# A nanobody interface with cell division protein ZapA

The target, ZapA from Peptoniphilus: MAKFKFRDNTLKLDIEDKVYNIDISNFEQSEKLLTIAKDAMEIGDKGNSEKTVETMLMMIQDAIDTILGNGATEEIFKDRKVNLLDLLDLLAYITEEITEFRSNKLERIYSVNRKNELAD

The starting nanobody (VHH), numbered sequentially along its chain: QVQLVETGGGLVQAGGSLRLSCAASGNIAGVKIYGWYRQAPGKQRELVAAIRKGGNTVYADSVQGRFTISRDNAKNAVYLQMNSLTPEDTAVYFCNALEKLNGEILDYEEYWGQGTQVTVSS

Co-folded model of the target and the binder:
Amino acid sequence: MAKFKFRDNTLKLDIEDKVYNIDISNFEQSEKLLTIAKDAMEIGDKGNSEKTVETMLMMIQDAIDTILGNGATEEIFKDRKVNLLDLLDLLAYITEEITEFRSNKLERIYSVNRKNELAD
Amino acid sequence: QVQLVETGGGLVQAGGSLRLSCAASGNIAGVKIYGWYRQAPGKQRELVAAIRKGGNTVYADSVQGRFTISRDNAKNAVYLQMNSLTPEDTAVYFCNALEKLNGEILDYEEYWGQGTQVTVSS
């Protein structure tokens, strides 16, 4: 008996014992989120001579909140001072997880198409 | 074309309080970061406080515990409550806004107010 059930396209990340959900049901949106993360890491790497360090850190936090949801960095850093190395570590983690989740979703789609092709 | 209008400056005795207000007007897509800066005569402009749209704040060490930054996103406004003022707080205070264009992190527009004088007499 064949059954079909829609899969959960939400990426769940456990960051400092809190769970954050990223909706990547749209591949265009996942590309946008990855671009945001990479741009934020570039700010951390190169700096911006026209902005204070505090403002640069706030821009990176804004990028992470855009990816994880409003208030995410305030919650993640509630018991620790915001710093550049932690922000870059977090961005690297997020980037890796989005990339891997997207790759796994593509493999499932390919598997379904392959079954349809072999039915003949 | 965001324009920033500061109000609330003035003369106050040491130990007193002032509340600065800054309203952003024009075609505002969304201010992500508001800041208050100050500049005393002959000194570099320095960050006093900043606040992100999510509410997260940062303060200069010299004002920590005495000043409170807040924002009202519905009114596109930012405020600075200044308590326990000392003559060292005398400066022109500037409102700053970073507006994000099209959701891109590296494409911020920066706006400055014209400044409001705060004078604390001993």

All structures and binding outcomes described here were computed, and none was measured in an experiment.

## CDR3 position 108 and the CDR2 region

The first mutant, Y108K in the binder's CDR3, was less likely to bind than the starting design, by the model. It exchanged an aromatic ring for a flexible, positively charged chain. Neither design could be placed reliably on ZapA, so no particular contact explained the result.

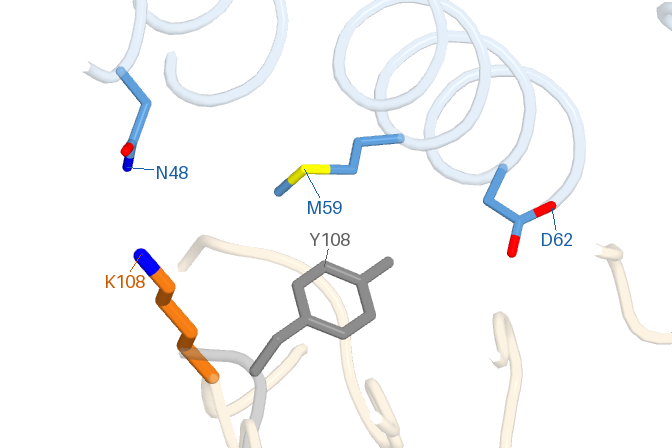
Y108K is shown with the old side chain in gray, the new one in orange, and target Asn48, Met59 and Asp62 in blue. Dashes in these pictures mark polar contacts in a single prediction; some don't hold up in repeat predictions, and the text doesn't count them.

Y108L, at the same position, also gave a predicted loss. Leucine kept some of the hydrophobic bulk of tyrosine but lacked its ring and hydroxyl. Hydrophobicity alone seemed insufficient here, although the binding geometry was again uncertain.

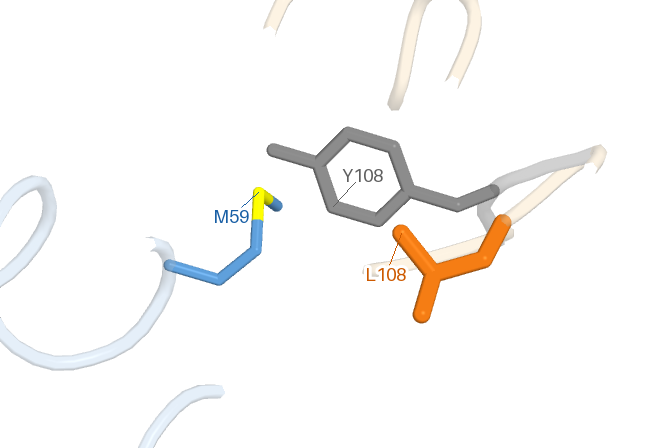
Y108L is shown near target Met59, with the old binder superimposed on the new pose.

In CDR2, R52N made binding less likely in the model. A long, positively charged side chain became a short, neutral amide. Reach or charge may have mattered, but there was no dependable complex in which to check.

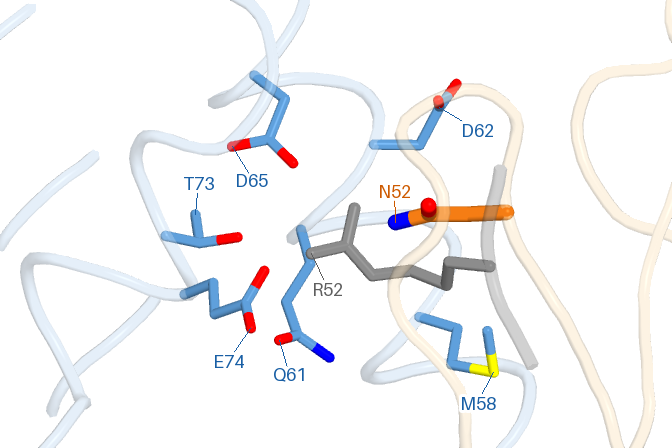
R52N is shown with target Met58, Gln61, Asp62, Asp65, Thr73 and Glu74.

A predicted loss also followed V58N, farther along CDR2. The swap put a polar amide in place of a small, branched hydrocarbon. With the binder's position unresolved, the cause remained open.

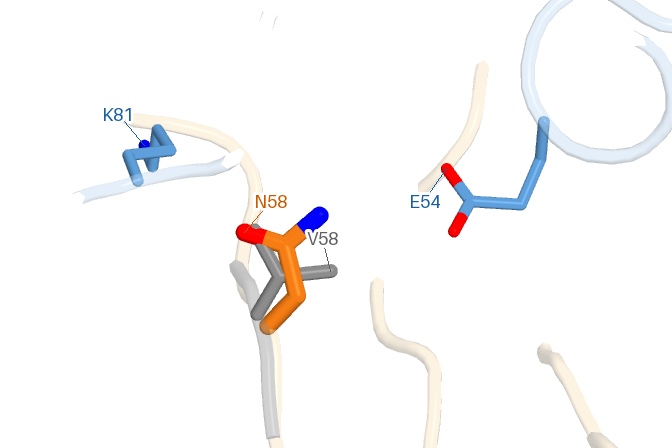
V58N is shown with target Glu54 and Lys81, the old binder overlaid on the new pose.

The double CDR2 mutant A50V and R52V was likewise less likely to bind, by the model. It made both sites more hydrophobic and again removed the arginine. No trustworthy pose emerged, and the two effects could not be separated. The starting design remained the baseline, the best design so far.

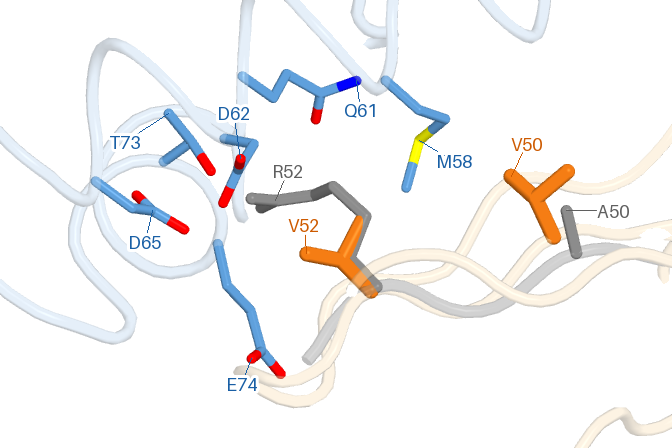
R52V and A50V are shown with target residues including Met58, Gln61, Asp65 and Glu74.

## The middle of CDR3 and the neighboring loops

G103E, in CDR3, brought a predicted gain and became the baseline. The model could now place the binder with confidence, yet the new glutamate only grazed target Ile36 and Thr66. Such light contact did not explain the gain. One possibility was that replacing a flexible glycine narrowed the range of shapes the loop could adopt.

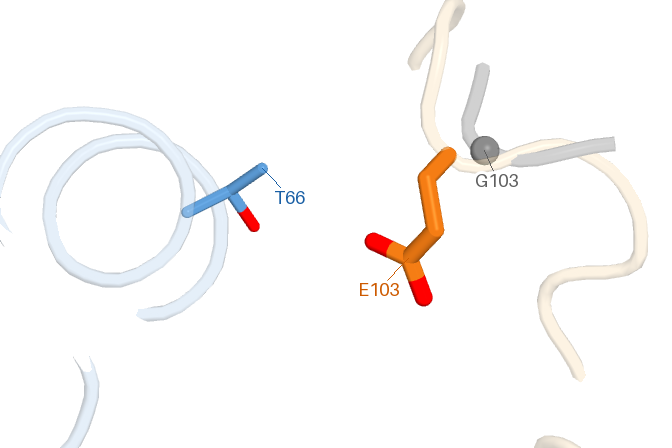
G103E is shown beside target Thr66.

Combining I33P in CDR1 with R52E in CDR2 caused a large predicted loss. In the baseline, binder Ile33 lay against Met58 and Met59 on a target helix. Binder Arg52 ran along target Met58 and Gln61, formed a salt bridge with Asp65 and hydrogen-bonded to Thr73. The mutant no longer had a reliable pose. Glutamate would have brought a like charge toward target Asp65, and proline could have distorted CDR1, so either swap might have been responsible.

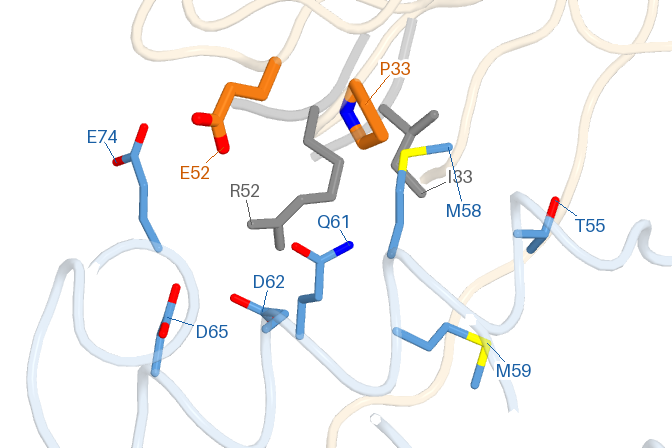
R52E and I33P are shown with target residues including Met58, Met59, Gln61 and Asp65.

The CDR3 mutant E104D, I105R and L106A was more likely to bind, by the model, and all three swaps were carried forward. Binder Glu104 had simply rested against target Lys32, whereas the shorter Asp104 also formed a salt bridge with it. Binder Ile105 had lacked a consistent partner, but Arg105 lay across target Thr35 and Asp39 and paired with the aspartate's charge.

Binder Ala106 gave up the leucine's contacts with target Ala40, Ile43 and Ala63, while staying against Asp39 and hydrogen-bonding to it through the binder backbone. Elsewhere, binder Leu98 met target Met59, and binder Tyr108 gained contact with target Ile43 and a hydrogen bond to the Met59 backbone. Binder Arg52 lost its bond to target Thr73. Better charge matching along the target helix plausibly drove the gain, though no swap was tested alone.

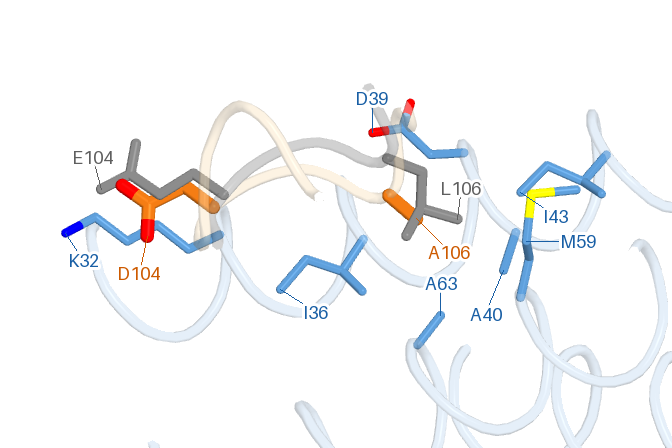
L106A and E104D are shown with target residues including Lys32, Asp39, Ala40, Ile43 and Ala63.

Y108I left the binder far less likely to bind than this new baseline, by the model. The tyrosine had leaned on target Ile43 and Met59 while hydrogen-bonding to Asp62 and the Met59 backbone. With isoleucine, the complex lost its well-defined arrangement. Together with the lysine and leucine mutants, this suggested that the site needed a flat ring, a hydroxyl held at that distance, or both.

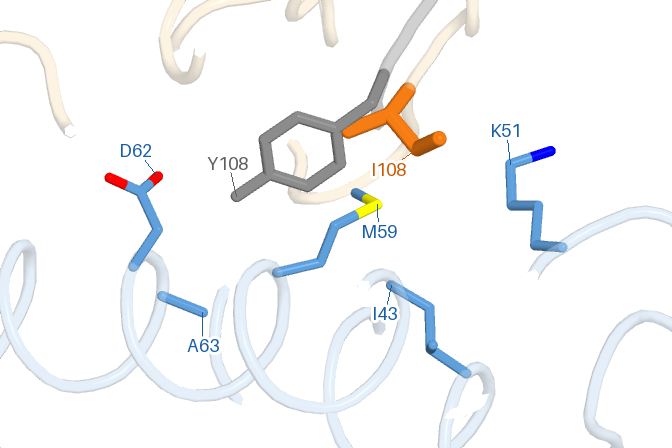
Y108I is shown with target Ile43, Lys51, Met59, Asp62 and Ala63.

R105K with A106Y produced a large predicted loss. Binder Lys105 kept the positive charge but held neither of the arginine's partners, target Thr35 and Asp39. Binder Tyr106 spread over target Ile36, Asp39, Ile43, Met59 and Ala63 and made new hydrogen bonds, including one to Asp62. That target aspartate also gained a salt bridge from binder Lys32 but lost the one from binder Lys100. In addition, Lys100 released target Thr66, and binder Tyr108 left target Ile43. The added ring may have displaced its neighbors, so that its own extensive contacts came at their expense.

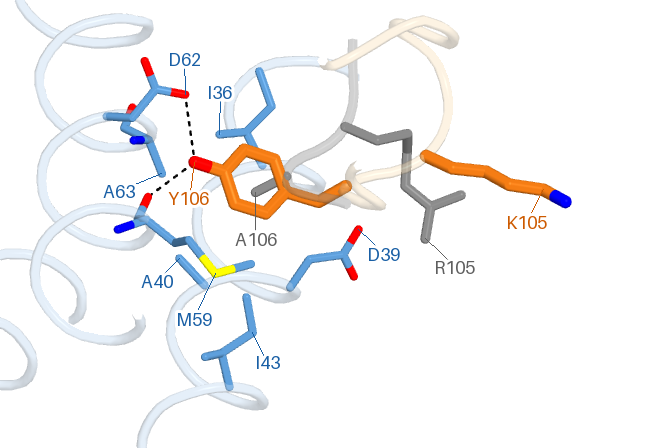
A106Y and R105K are shown with target residues including Ile36, Asp39, Ile43, Met59 and Asp62.

## CDR2 and the charged residues of CDR3

The model judged a mutant with N56H and T57W in CDR2 and K100Y in CDR3 far less likely to bind. Binder His56 preserved the hydrogen bond to target Glu74 and rested against it, while Trp57 found no lasting partner where threonine had brushed target Met58. Binder Tyr100 hydrogen-bonded to target Asp62 and Thr66 but, being neutral, could not keep the lysine's salt bridge to Asp62. Binder Lys32, Ile33 and Val58 also came away from target Asp62, Met59 and Glu54, respectively. The larger rings appeared to have disturbed the fit well beyond their own sites.

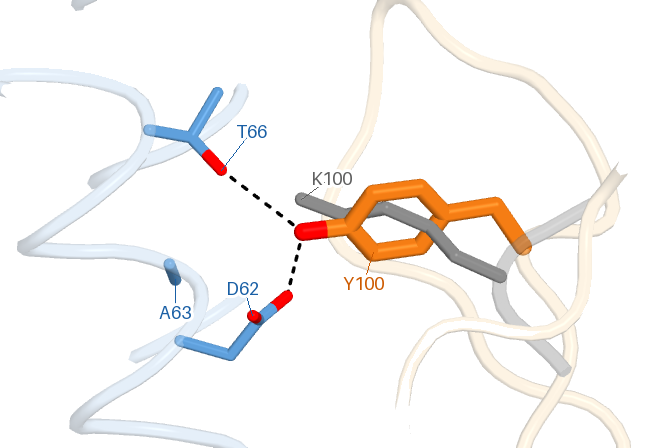
K100Y is shown with target Asp62, Ala63 and Thr66.

K53Y in CDR2, paired with E103D in CDR3, left predicted binding essentially unchanged, and the baseline was kept. Neither lysine nor tyrosine at binder position 53 engaged ZapA consistently. Aspartate at 103 skimmed target Ile36 and Thr66 just as glutamate had, consistent with both side chains lying at the margin of the interface.

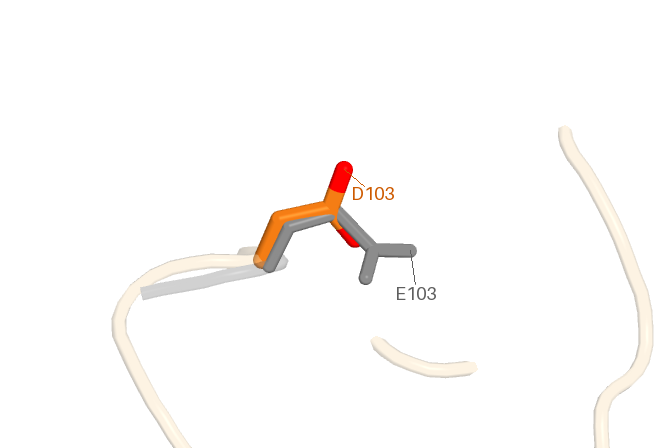
E103D is shown with no target residue near enough to be drawn.

E103D, D104E and R105I together gave a predicted loss. Binder position 103 stayed marginal, and Glu104 retained the salt bridge to target Lys32. Binder Ile105, however, gave up the arginine's hold on target Thr35 and Asp39. The bond from binder Lys100 to target Thr66 and the contact of binder Tyr108 with target Ile43 also disappeared. Since both acidic swaps preserved their contacts, removal of the arginine was the likeliest cause.

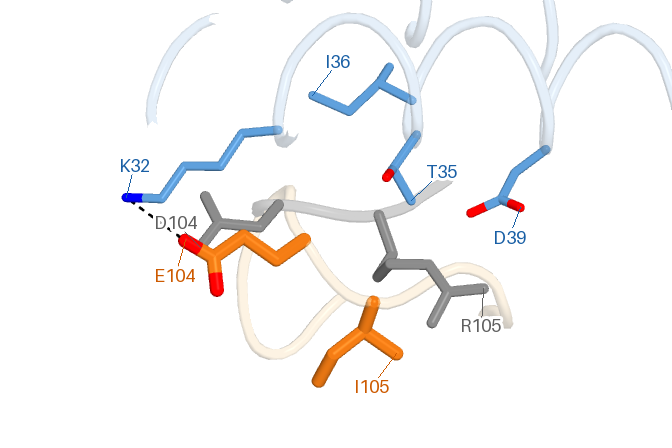
D104E and R105I are shown with target Lys32, Thr35, Ile36 and Asp39.

## The loops around target Met58, Met59 and Asp62

With K32R in CDR1 and G54T in CDR2, the design was more likely to bind, by the model, and it became the baseline. Binder Lys32 had touched target Asp62 without a salt bridge, and arginine, with its longer reach and broad charged group, supplied one. Binder Thr54 hydrogen-bonded to target Glu74, where glycine had made no regular contact. Both swaps offered a donor to a target carboxylate, and either could have contributed.

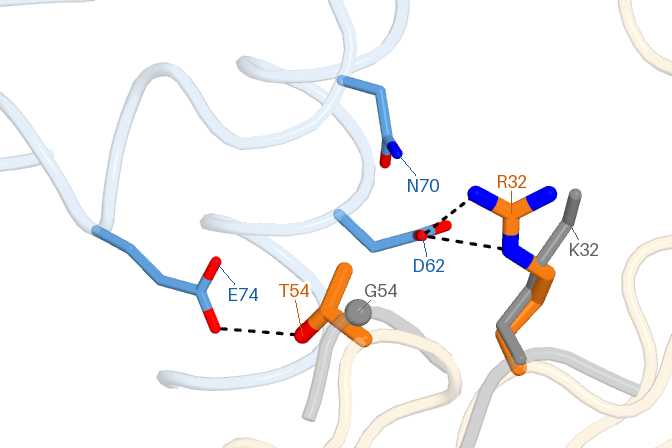
K32R and G54T are shown with target Asp62, Asn70 and Glu74.

A50T in CDR2, with L98F and D104T in CDR3, led to a large predicted loss. Binder Thr50 still met target Met58, and Phe98 extended the leucine's contact with target Met59 to Thr55 and Met58. Neutral Thr104 stayed beside target Lys32 but lost the salt bridge. New contacts appeared elsewhere, including a hydrogen bond from binder Glu110 to target Thr55. Against these, binder Ile33 left target Met59, and binder Arg52 left target Met58 and Gln61. Crowding around the methionines and the missing charge pair were both plausible causes.

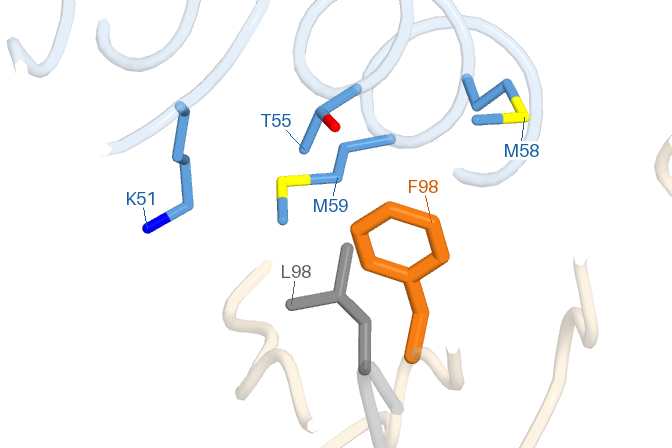
L98F is shown with target Lys51, Thr55, Met58 and Met59.

The mutant I33L, L98D and Y108F was also far less likely to bind in the model. Binder Leu33 reached target Met58 but no longer Met59. Binder Asp98 abandoned Met59 as well and scarcely reached target Thr55, a carboxylate being poorly suited to a nonpolar surface. Binder Phe108 remained against target Met59 and Asp62 but lost Ile43 and the tyrosine's hydrogen bonds. Binder Ala50 and Val58 lost their contacts with target Met58 and Glu54, respectively, and the salt bridge of binder Asp104 broke. Every swap had removed an interaction with target Met59, which pointed to that patch without singling out one change.

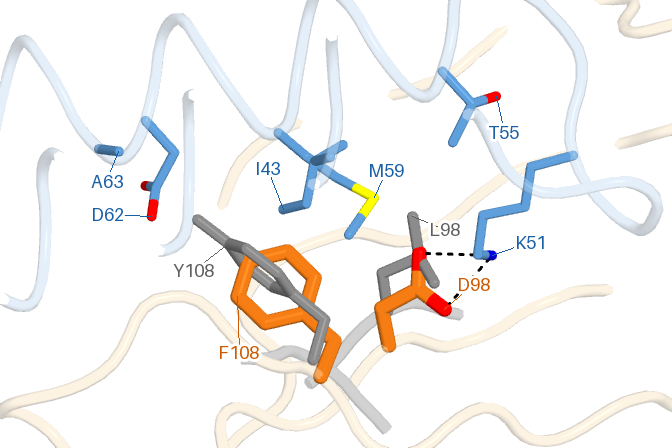
Y108F and L98D are shown with target residues including Ile43, Thr55, Met59 and Asp62.

I33Y with Y108K brought another large predicted loss. The baseline's Ile33 and Tyr108 had both touched target Met59, and without them the model could not settle on a complex. Tyrosine may have been too bulky at binder position 33, while lysine at 108 had already been unfavorable on its own in the starting design.

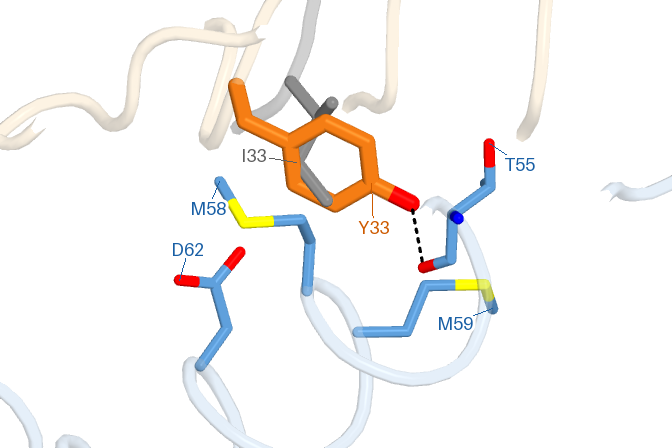
I33Y is shown with target Thr55, Met58, Met59 and Asp62.

K53N and N56Y in CDR2, together with A106L in CDR3, gave a predicted gain and were kept. Binder Asn53 hydrogen-bonded to Asn70 in a target loop, where lysine had found no stable partner. Binder Asn56 had touched only target Glu74, but tyrosine also covered Met58, Gln61 and Val82. The restored binder Leu106 regained target Ala40, Ile43 and Ala63 while keeping the backbone hydrogen bond to Asp39.

Binder Thr54 and Leu98 also settled against target Glu74 and Lys51, respectively. In exchange, binder Lys100 lost its bond to target Thr66, and binder Tyr108 lost target Ile43 and its bond to the Met59 backbone. Broader nonpolar contact from both loops probably outweighed these losses, although the share of each swap was unknown.

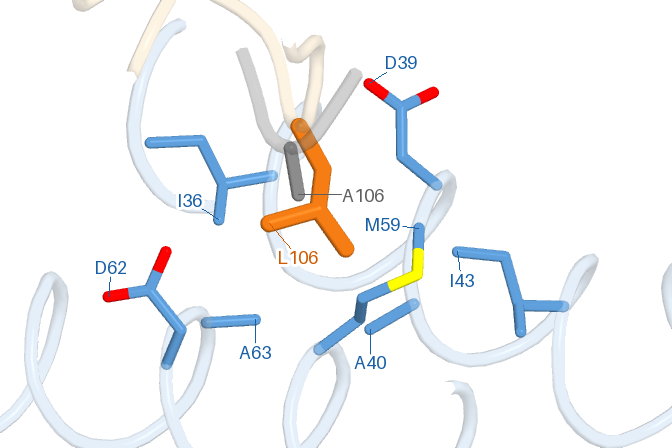
A106L is shown with target residues including Asp39, Ala40, Ile43 and Ala63.

## The interface as a whole

That mutant was the best design overall and, by the model, far more likely to bind than the starting nanobody. It carried K32R, K53N, G54T, N56Y, G103E, E104D and I105R, with position 106 back at its original leucine, and its interface was predicted with confidence.

Its sequence: QVQLVETGGGLVQAGGSLRLSCAASGNIAGVRIYGWYRQAPGKQRELVAAIRNTGYTVYADSVQGRFTISRDNAKNAVYLQMNSLTPEDTAVYFCNALEKLNEDRLDYEEYWGQGTQVTVSS

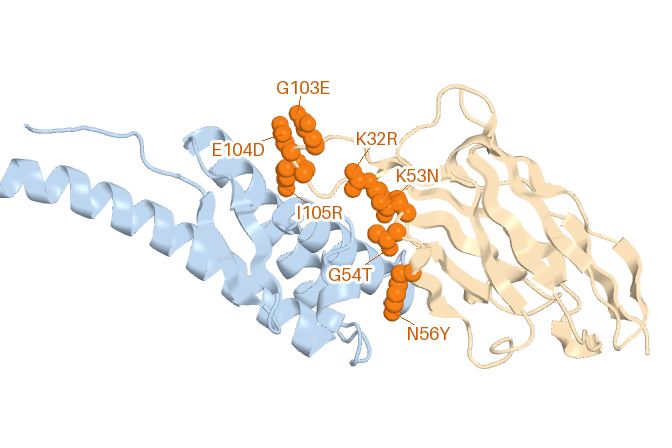
The whole final complex is shown with ZapA in pale blue, the binder in pale orange, and the side chains that differ from the start as orange spheres.

The predictions favored a binder that covered ZapA's nonpolar helix surfaces with closely fitted side chains. Binder Ile33, Ala50, Tyr56 and Val58 gathered around target Met58, and binder Leu106 lay against target Ala40, Ile43 and Ala63. At binder position 108, tyrosine combined contact with target Met59 and a hydrogen bond to Asp62, and every mutant that replaced it fared worse.

Around this center, the predictions favored complementary charges and hydrogen-bond donors. Arginine suited binder position 32 opposite target Asp62, position 52 opposite Asp65 and Glu74, and position 105 opposite Asp39. Acidic residues at binder positions 104 and 110 matched target Lys32 and Lys51, and small polar residues at 53 and 54 reached target Asn70 and Glu74. Either glutamate or aspartate served at binder position 103, despite making little contact.

The predictions disfavored designs that gave up binder Arg52, Arg105 or Tyr108, or that put asparagine at 58. They also ran against replacing binder Ile33 or Leu98 and against aromatic rings at 100 or 106, although that evidence came only from combined swaps. Added bulk was favored where the surrounding contacts, especially the salt bridges and the packing on the target methionines, largely survived it.